Side-chain substitutions in a minibinder against a histidine phosphatase family protein

The target, a histidine phosphatase family protein from unclassified Chloroflexota: MSTTFCMIRHGQTDWNLQRRYQGQIDIPLNSKGLLQAKNAFLTLQGQVFEALYSSDLQRALQTAAEIGRAVNLPVLTDKRLREIHQGDWEGQLIDEVFLTDPDGVNAVYTDPHSIGRPGGESILIVAERVQLCLTDLSMLYNHHKVLVVSHGLAIATAICISRKIPLAETRKYIPNNCELTEIQFPYADDLVNYEKL

The starting binder, 83 residues long: MKALNEAIEKYGDTDDPLSKKSFAALQKRLAQAVEKHKKLKKERGGSDSIEDFDEEEKEALEKDIEIAAEIFLDMAEHPNYFT

Predicted structure:
């Protein structure tokens, strides 16, 4: 018994183009991102969705608003769907952080799921809050499809857990902007198995 | 130096502006690693010349260089890394 989560990463922002750490900074979609959001419905045709949930960050809400208009569903928000908090790295270019905080970058690279960004979250913390959110939704929408608009690393943690991939590999599973990923979400007992990793 | 050789082979002569910028950042990071290890040797009262590094000092520098190159390759090969 499961819920099907159709997870969609928000559309492009200017900070995606610039290779700048966004985290929980509330950057809106750029013009291409808005077009991506309007076209995202094309991959959803012929399907029936029971609900539409989104991160409360602007880039996710803007994407969800376009999808909700197309599928005639209200957007409901959940903060647990937010992107990883990038902490002190937020707003900085990745190449700049690579030069200005090499020890921090090395530490996260070496133990990516447990070591948090300075002042921010670890991948493990993101996975925990995303899994709690999906667990709650699976109890509400058993046997249904639910649209979930979220962020790159947040979705990647869900992909890894659903496929039993170590959380240390999450950066390899970040979807493209507005890419749809279907996840059959496990019951509470599958959540217990995740906690044993 | 497997990761560094790969980074040079794949990206050392790239025309792509973003890859070129990122490879320049790798070059600067490697220079930082060299200066860091020279400083560490000098703080122990030794010469800061790389020619005078013993085997342990060379290995430590090479490990730092390899990690930097590994991170560069990972970011270049997973372009969605920025969220």
């Amino acid at each position: 018994m499961s819920t099907t989560f159709c997870m969609i990463r928000h559309g492009q922002t200017d900070w995606n183009l610039q290779r700048r750490y966004q985290g929980q900074i509330d950057i809106p979609l750029n013009s291409k991102g808005l077009l991506q959001a309007k076209n995202a419905f094309l991959t959803l045709q012929g399907q029936v969705f029971e609900a539409l949930y989104s991160s409360d960050l602007q880039r996710a809400l803007q994407t969800a608003a376009e999808i909700g208009r197309a599928v005639n569903l209200p957007v409901l928000t959940d903060k647990r769907l937010r992107e990883i908090h990038q902490g002190d790295w937020e707003g900085q270019l990745i190449d700049e952080v690579f030069l200005t905080d090499p020890d921090g970058v090395n530490a996260v690279y070496t133990d990516p799921h447990s070591i948090g960004r300075p002042g921010g979250e670890s991948i493990l913390i993101v996975a925990e809050r995303v899994q709690l959110c999906l667990t709650d939704l699976s109890m509400l929408y058993n046997h249904h499809k639910v649209l979930v608009v979220s962020h790159g690393l947040a979705i990647a943690t869900a992909i890894c857990i659903s496929r039993k991939i170590p959380l240390a590999e999450t950066r390899k599973y970040i979807p493209n902007n507005c890419e749809l990923t279907e996840i059959q979400f496990p019951y509470a007992d599958d959540l217990v198995n995740y906690e044993k990793l | 130096m497997k990761a560094l050789n790969e980074a040079i082979e794949k990206y050392g002569d790239t025309d792509d502006p973003l890859s070129k910028k990122s490879f320049a950042a790798l070059q600067k990071r490697l220079a930082q690693a060299v200066e860091k290890h020279k400083k560490l040797k000098k703080e122990r009262g030794g010469s800061d010349s790389i020619e005078d590094f013993d085997e342990e000092e060379k290995e430590a520098l090479e490990k730092d260089i390899e990690i930097a190159a590994e991170i560069f390759l990972d970011m270049a090969e997973h372009p969605n890394y920025f969220t």

The site centred on a helical stretch of the target, where Ile94, Phe98, Leu99, Val105 and Tyr109 offered hydrophobic surface beside Asp95. Arg9, Arg19 and Arg171 added positive charge. The binder met this surface with its second and third helices and its C-terminal loop. All structures and binding outcomes here were computed, not measured.

The first candidate was Leu26Phe, in the binder's second helix, where leucine packed against target Phe98. Relative to the starting design, predicted binding improved. The phenylalanine kept that partner, probably giving it a broader, aromatic surface, and binder Asp74 gained a hydrogen bond to target Tyr109. The substitution was carried forward.

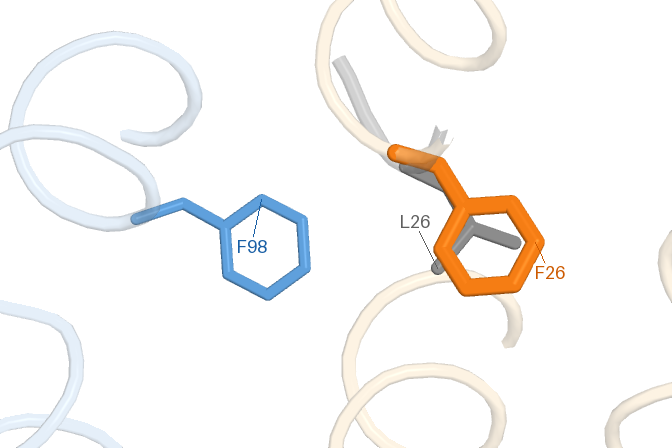
Leu26Phe beside target Phe98, with the old side chain gray, the new one orange and target residues blue. Here and below, any dashes link polar atoms that lie close in one sampled model; the discussion ignores those that don't recur across predictions.

Ala25Gly/Gln32Arg changed two more residues in that helix. The alanine lay against target Asp95 and Leu99, and the glutamine hydrogen-bonded to the Leu99 backbone. The computed result was far weaker binding than for the best design so far. Arginine preserved the hydrogen bond, but glycine only grazed Leu99. Losing a methyl group and loosening the helix could explain this, though the two changes were not separated.

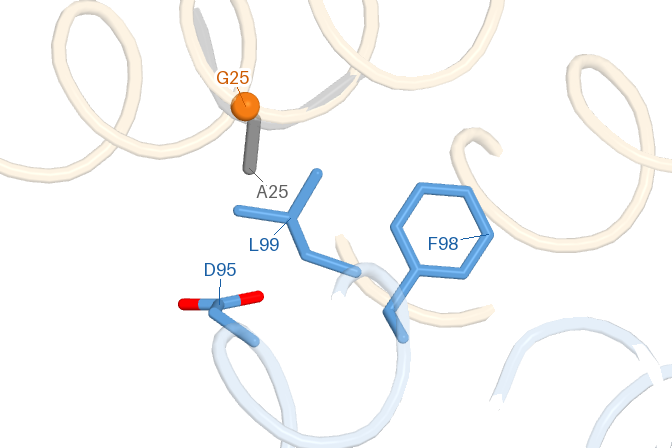
Ala25Gly with target Asp95, Phe98 and Leu99.

Ser22Ile/Tyr81Phe removed two hydroxyls. The serine, in the second helix, hydrogen-bonded to target Arg19 and Asp95, while the loop tyrosine rested on target Arg171 and Lys172. Together they were predicted to impair binding severely. Isoleucine touched Arg19 but made neither hydrogen bond, and phenylalanine left its old partners and just brushed target Ile174. Either loss could have been costly.

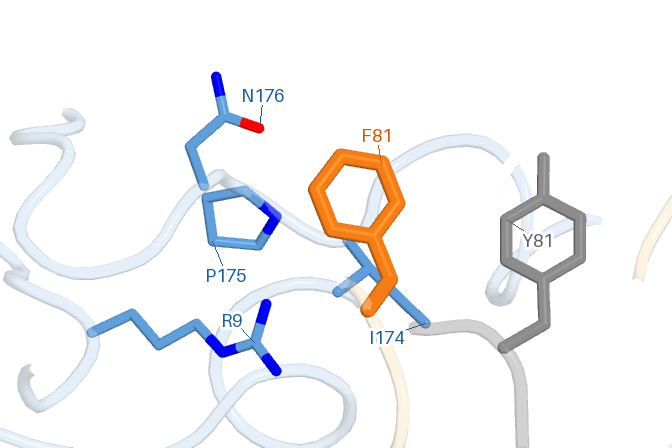
Tyr81Phe with target Arg9, Ile174, Pro175 and Asn176, the old binder laid onto the new pose.

Lys36Met replaced a second-helix lysine in marginal contact with target Asp103. Modelled binding deteriorated. Methionine found no stable partner, and binder Asp74 lost its hydrogen bond to target Tyr109. The lysine's charge may have helped even without close contact.

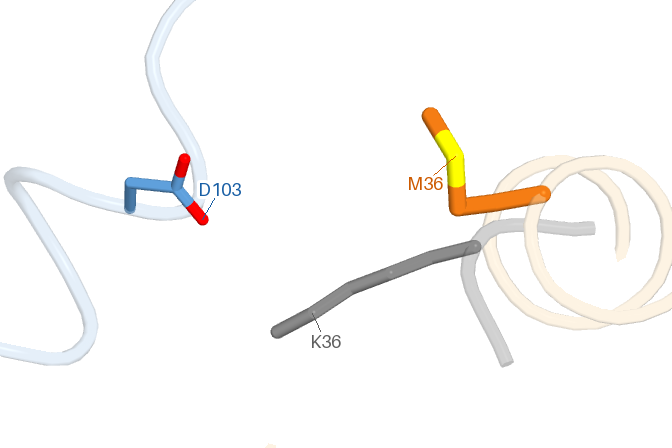
Lys36Met near target Asp103.

Lys28Leu/Ala76Tyr altered a second-helix lysine lying on target Leu99 and a third-helix alanine that scarcely reached target Arg19. The pair amounted to a predicted downgrade. Leucine stayed on Leu99, and tyrosine both packed against Arg19 and hydrogen-bonded to it. Binder Met75 lost touch with target Asp95, but the contacts gave no clear explanation.

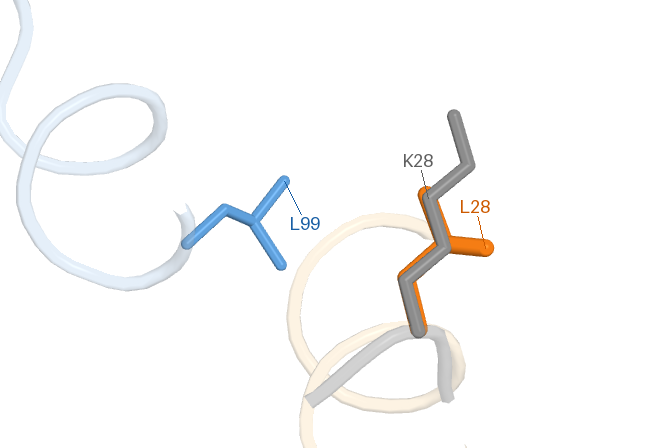
Lys28Leu beside target Leu99.

Glu70Phe changed a third-helix glutamate that packed against target Tyr109. Against the best design so far, predicted binding declined. The ring also lay on Tyr109, and the binder's loop gained hydrogen bonds, while its Met75 left target Asp95. A rigid ring may have fitted here less easily than a flexible chain.

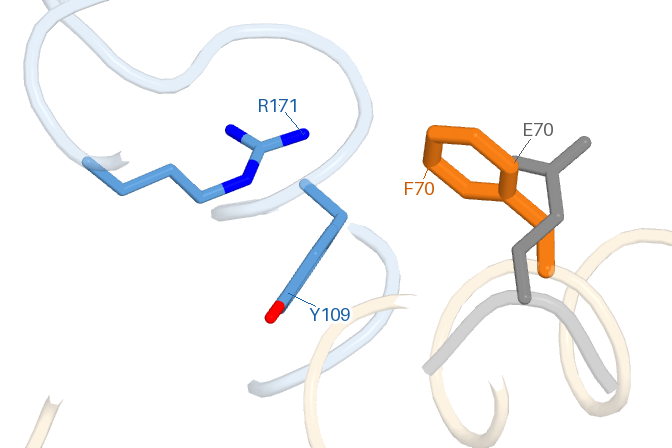
Glu70Phe with target Tyr109 and Arg171.

Ala68Ser added a hydroxyl to a third-helix residue at the fringe of target Phe98. Computed binding was essentially unaltered. Serine was just as peripheral, suggesting that one small residue served as well as another. The alanine was kept.

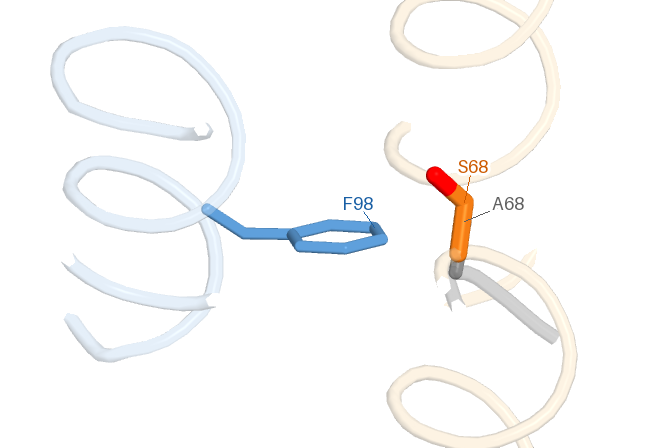
Ala68Ser near target Phe98.

Gln32Leu/Ile71Val replaced the glutamine bonded to the target's Leu99 backbone and shortened a third-helix isoleucine seated on target Phe98, Val105 and Tyr109. In the model, this impaired binding. Valine kept all three partners, though with one carbon fewer, whereas leucine could not make the hydrogen bond and hardly met Leu99. The lost bond, looser packing or both may have been responsible.

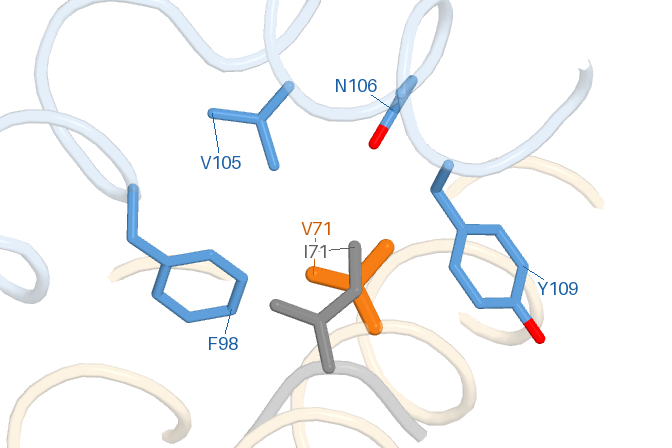
Ile71Val with target Phe98, Val105, Asn106 and Tyr109.

Arg29Pro fell within the second helix, where the arginine stretched across target Phe98 and Pro102. Predicted binding deteriorated sharply. The binder could no longer be placed reliably, so no new contacts could be assigned. Proline lacks the amide hydrogen a helix needs, and it probably distorted this one as well as removing the arginine's packing.

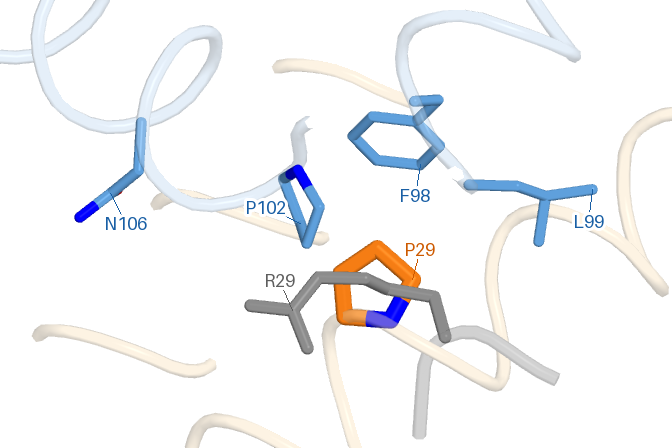
Arg29Pro with target Phe98, Leu99, Pro102 and Asn106.

Phe26Met/Pro79Gly exchanged the binder's ring on target Phe98 and a loop proline resting on target Arg19. This was a major downgrade in expected binding. Methionine only skimmed Phe98, glycine held no lasting contact, and binder Gln32 and Asp74 lost hydrogen bonds. Poorer packing and a floppier loop were both plausible causes.

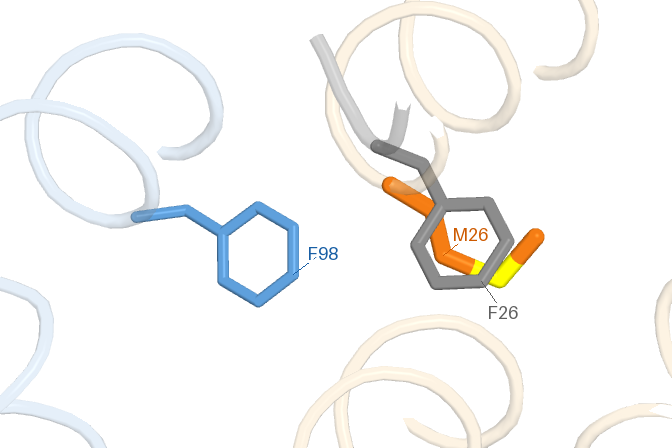
Phe26Met beside target Phe98.

Asp74Asn neutralised a third-helix aspartate that formed a salt bridge with target Arg171 and both packed on and hydrogen-bonded to target Tyr109. Relative to the best design so far, modelled binding weakened. Asparagine still touched Tyr109 but no longer bonded to it, and it held Arg171 through a hydrogen bond alone. With shape nearly unchanged, the carboxylate was probably what mattered.

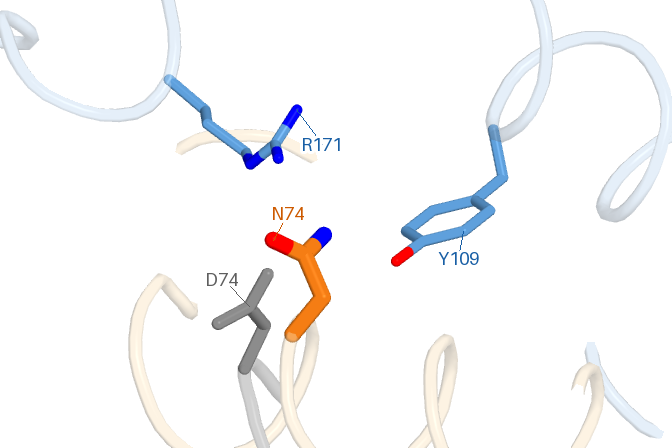
Asp74Asn with target Tyr109 and Arg171.

Thr83Asn changed the binder's terminal residue, which lay against target Arg19 and Arg20. The computation gave weaker binding. Asparagine brushed several target residues, including Arg9, Trp15 and Asn16, without settling on any, so threonine's compact branched shape may have seated the tail better.

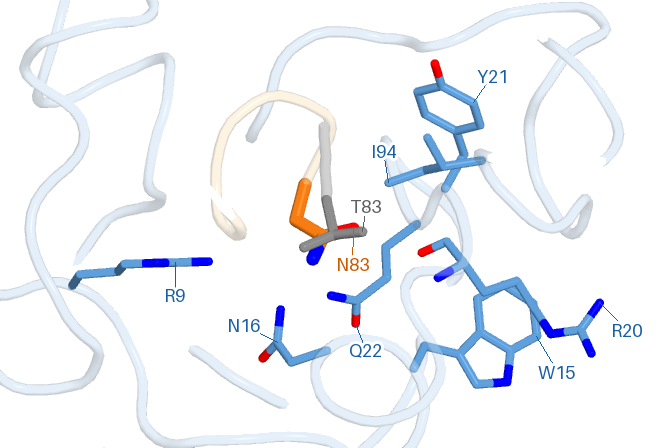
Thr83Asn with target Arg9, Trp15, Asn16, Arg20, Tyr21, Gln22 and Ile94.

Leu18Met/Thr83Ile replaced that threonine together with a second-helix leucine that also packed on target Arg19. These substitutions were predicted to impair binding. Methionine kept the leucine's contact. Isoleucine moved to the target's Glu83 and Leu153 and made a backbone hydrogen bond with target Gly23. Again the tail had left the two arginines, a possible cause, although a cost from methionine could not be excluded.

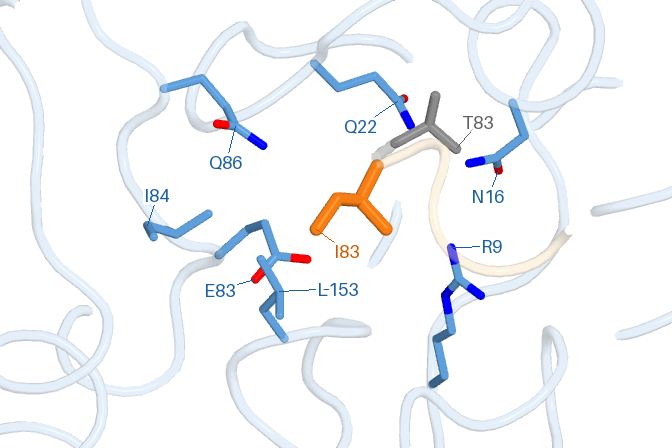
Thr83Ile with the target's Arg9, Asn16, Gln22, Glu83, Ile84, Gln86 and Leu153.

Phe72His altered a third-helix ring that only glanced off target Phe98. Predicted binding deteriorated. Histidine made no persistent target contact, and binder Asp74 and Met75 lost interactions with target Tyr109 and Asp95, respectively. The phenylalanine may have acted indirectly, by supporting the binder's own helix packing.

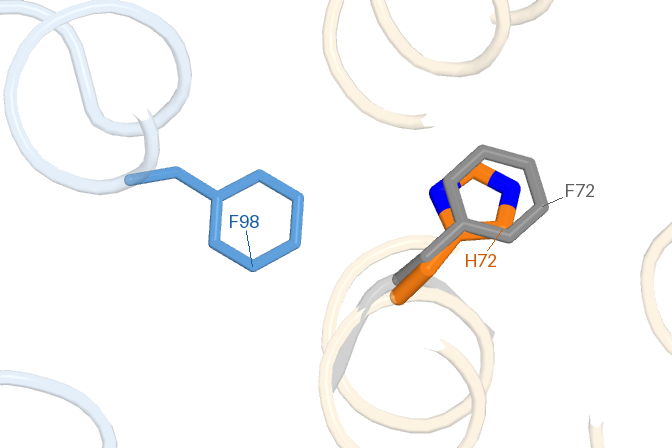
Phe72His near target Phe98.

Ser22Thr added a methyl group to the serine that hydrogen-bonded to target Arg19 and Asp95. It was a predicted upgrade. Both bonds survived, so the contacts alone did not explain the gain. The methyl may have helped orient the hydroxyl, a group that the similarly branched isoleucine had lacked. This became the best design so far.

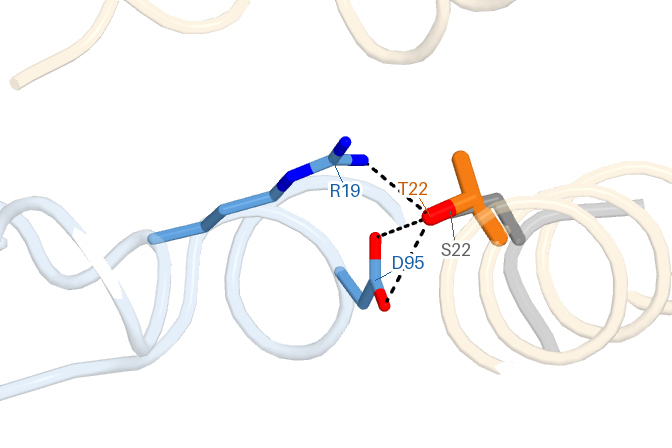
Ser22Thr with target Arg19 and Asp95.

Glu70Met/Asn80Asp changed the glutamate on target Tyr109 and a loop asparagine that by then hydrogen-bonded to target Arg9. Compared with the best design so far, predicted binding improved. Methionine stayed on Tyr109, aspartate formed a salt bridge with Arg9, and the backbone of binder Phe82 gained a hydrogen bond to target Gln86. The charge pair was an attractive explanation, and methionine may have adapted to Tyr109 better than phenylalanine had, but neither change was tested alone. Both were carried forward.

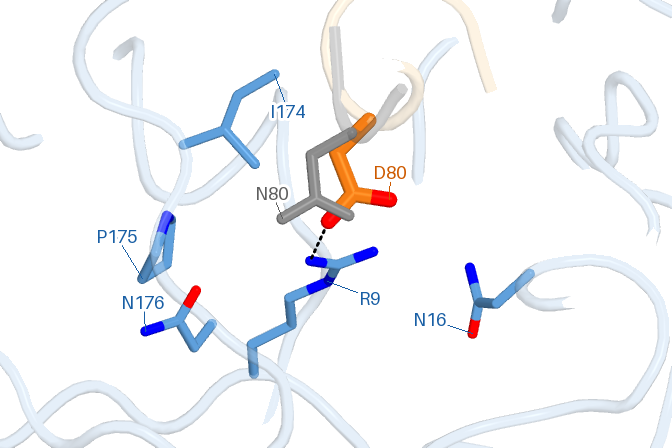
Asn80Asp with target Arg9, Asn16, Ile174, Pro175 and Asn176.

Ala68Trp/Ile71Leu enlarged the alanine at the edge of target Phe98 and reshaped the isoleucine then touching target Phe98, Val105, Asn106 and Tyr109. Computed binding was much weaker. Tryptophan reached Phe98, Pro102 and Asn106, while leucine gave up Asn106. Binder Phe26, Gln32 and Met70 all lost their target contacts, suggesting that the bulky ring, perhaps with the leucine, displaced existing packing.

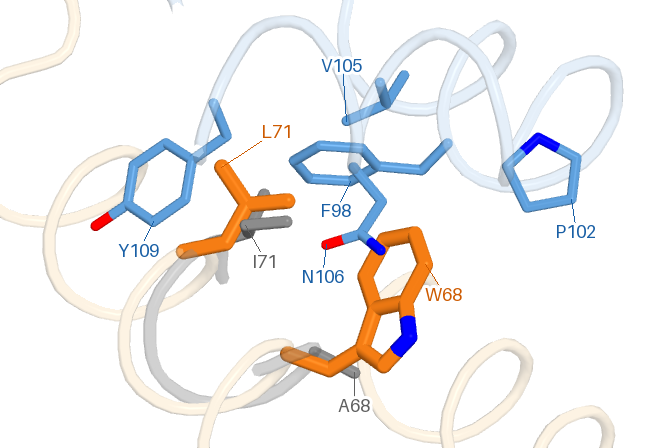
Ile71Leu and Ala68Trp with target Phe98, Pro102, Val105, Asn106 and Tyr109.

The best design overall carried Ser22Thr/Leu26Phe/Glu70Met/Asn80Asp. It was predicted to bind far better than the starting design, with a confidently modelled interface.

Its sequence: MKALNEAIEKYGDTDDPLSKKTFAAFQKRLAQAVEKHKKLKKERGGSDSIEDFDEEEKEALEKDIEIAAMIFLDMAEHPDYFT

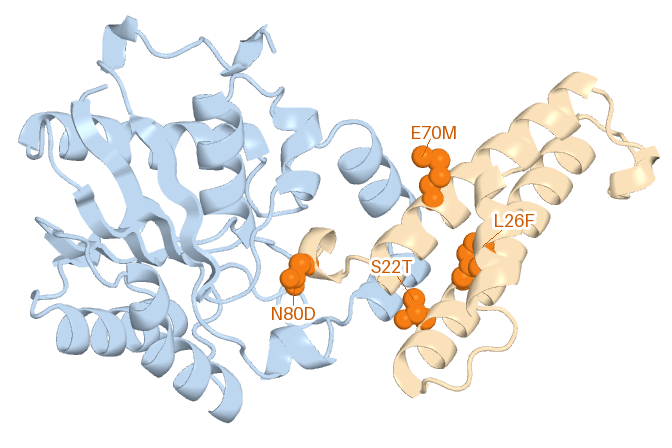
The final complex, with the target pale blue, the binder pale orange and the side chains that differ from the start as orange spheres.

For this target, the predictions favor a well-fitted hydrophobic centre. Binder Phe26, Arg29, Ile71 and Met75 covered target Phe98, with an aromatic ring preferred at position 26, and binder Met70, Ile71 and Phe82 packed on target Tyr109. Around that centre they favor specific polar groups on the binder: threonine's hydroxyl at 22 for target Asp95, a hydrogen-bond donor at 32 for the target's Leu99 backbone, and aspartate at 74 near target Tyr109 and Arg171. An aspartate at 80 for target Arg9 also looked useful, though it and the methionine at 70 were supported only as a pair.

The predictions also favor keeping binder Lys36, Phe72 and Thr83, and disfavor proline within the second helix and phenylalanine at 70. On the less certain evidence of paired substitutions, they argue against glycine at 25 or 79, removing the hydroxyls at 22 and 81, and crowding position 68 while reshaping 71. New contacts often came at the expense of established ones, and did not by themselves mean better predicted binding.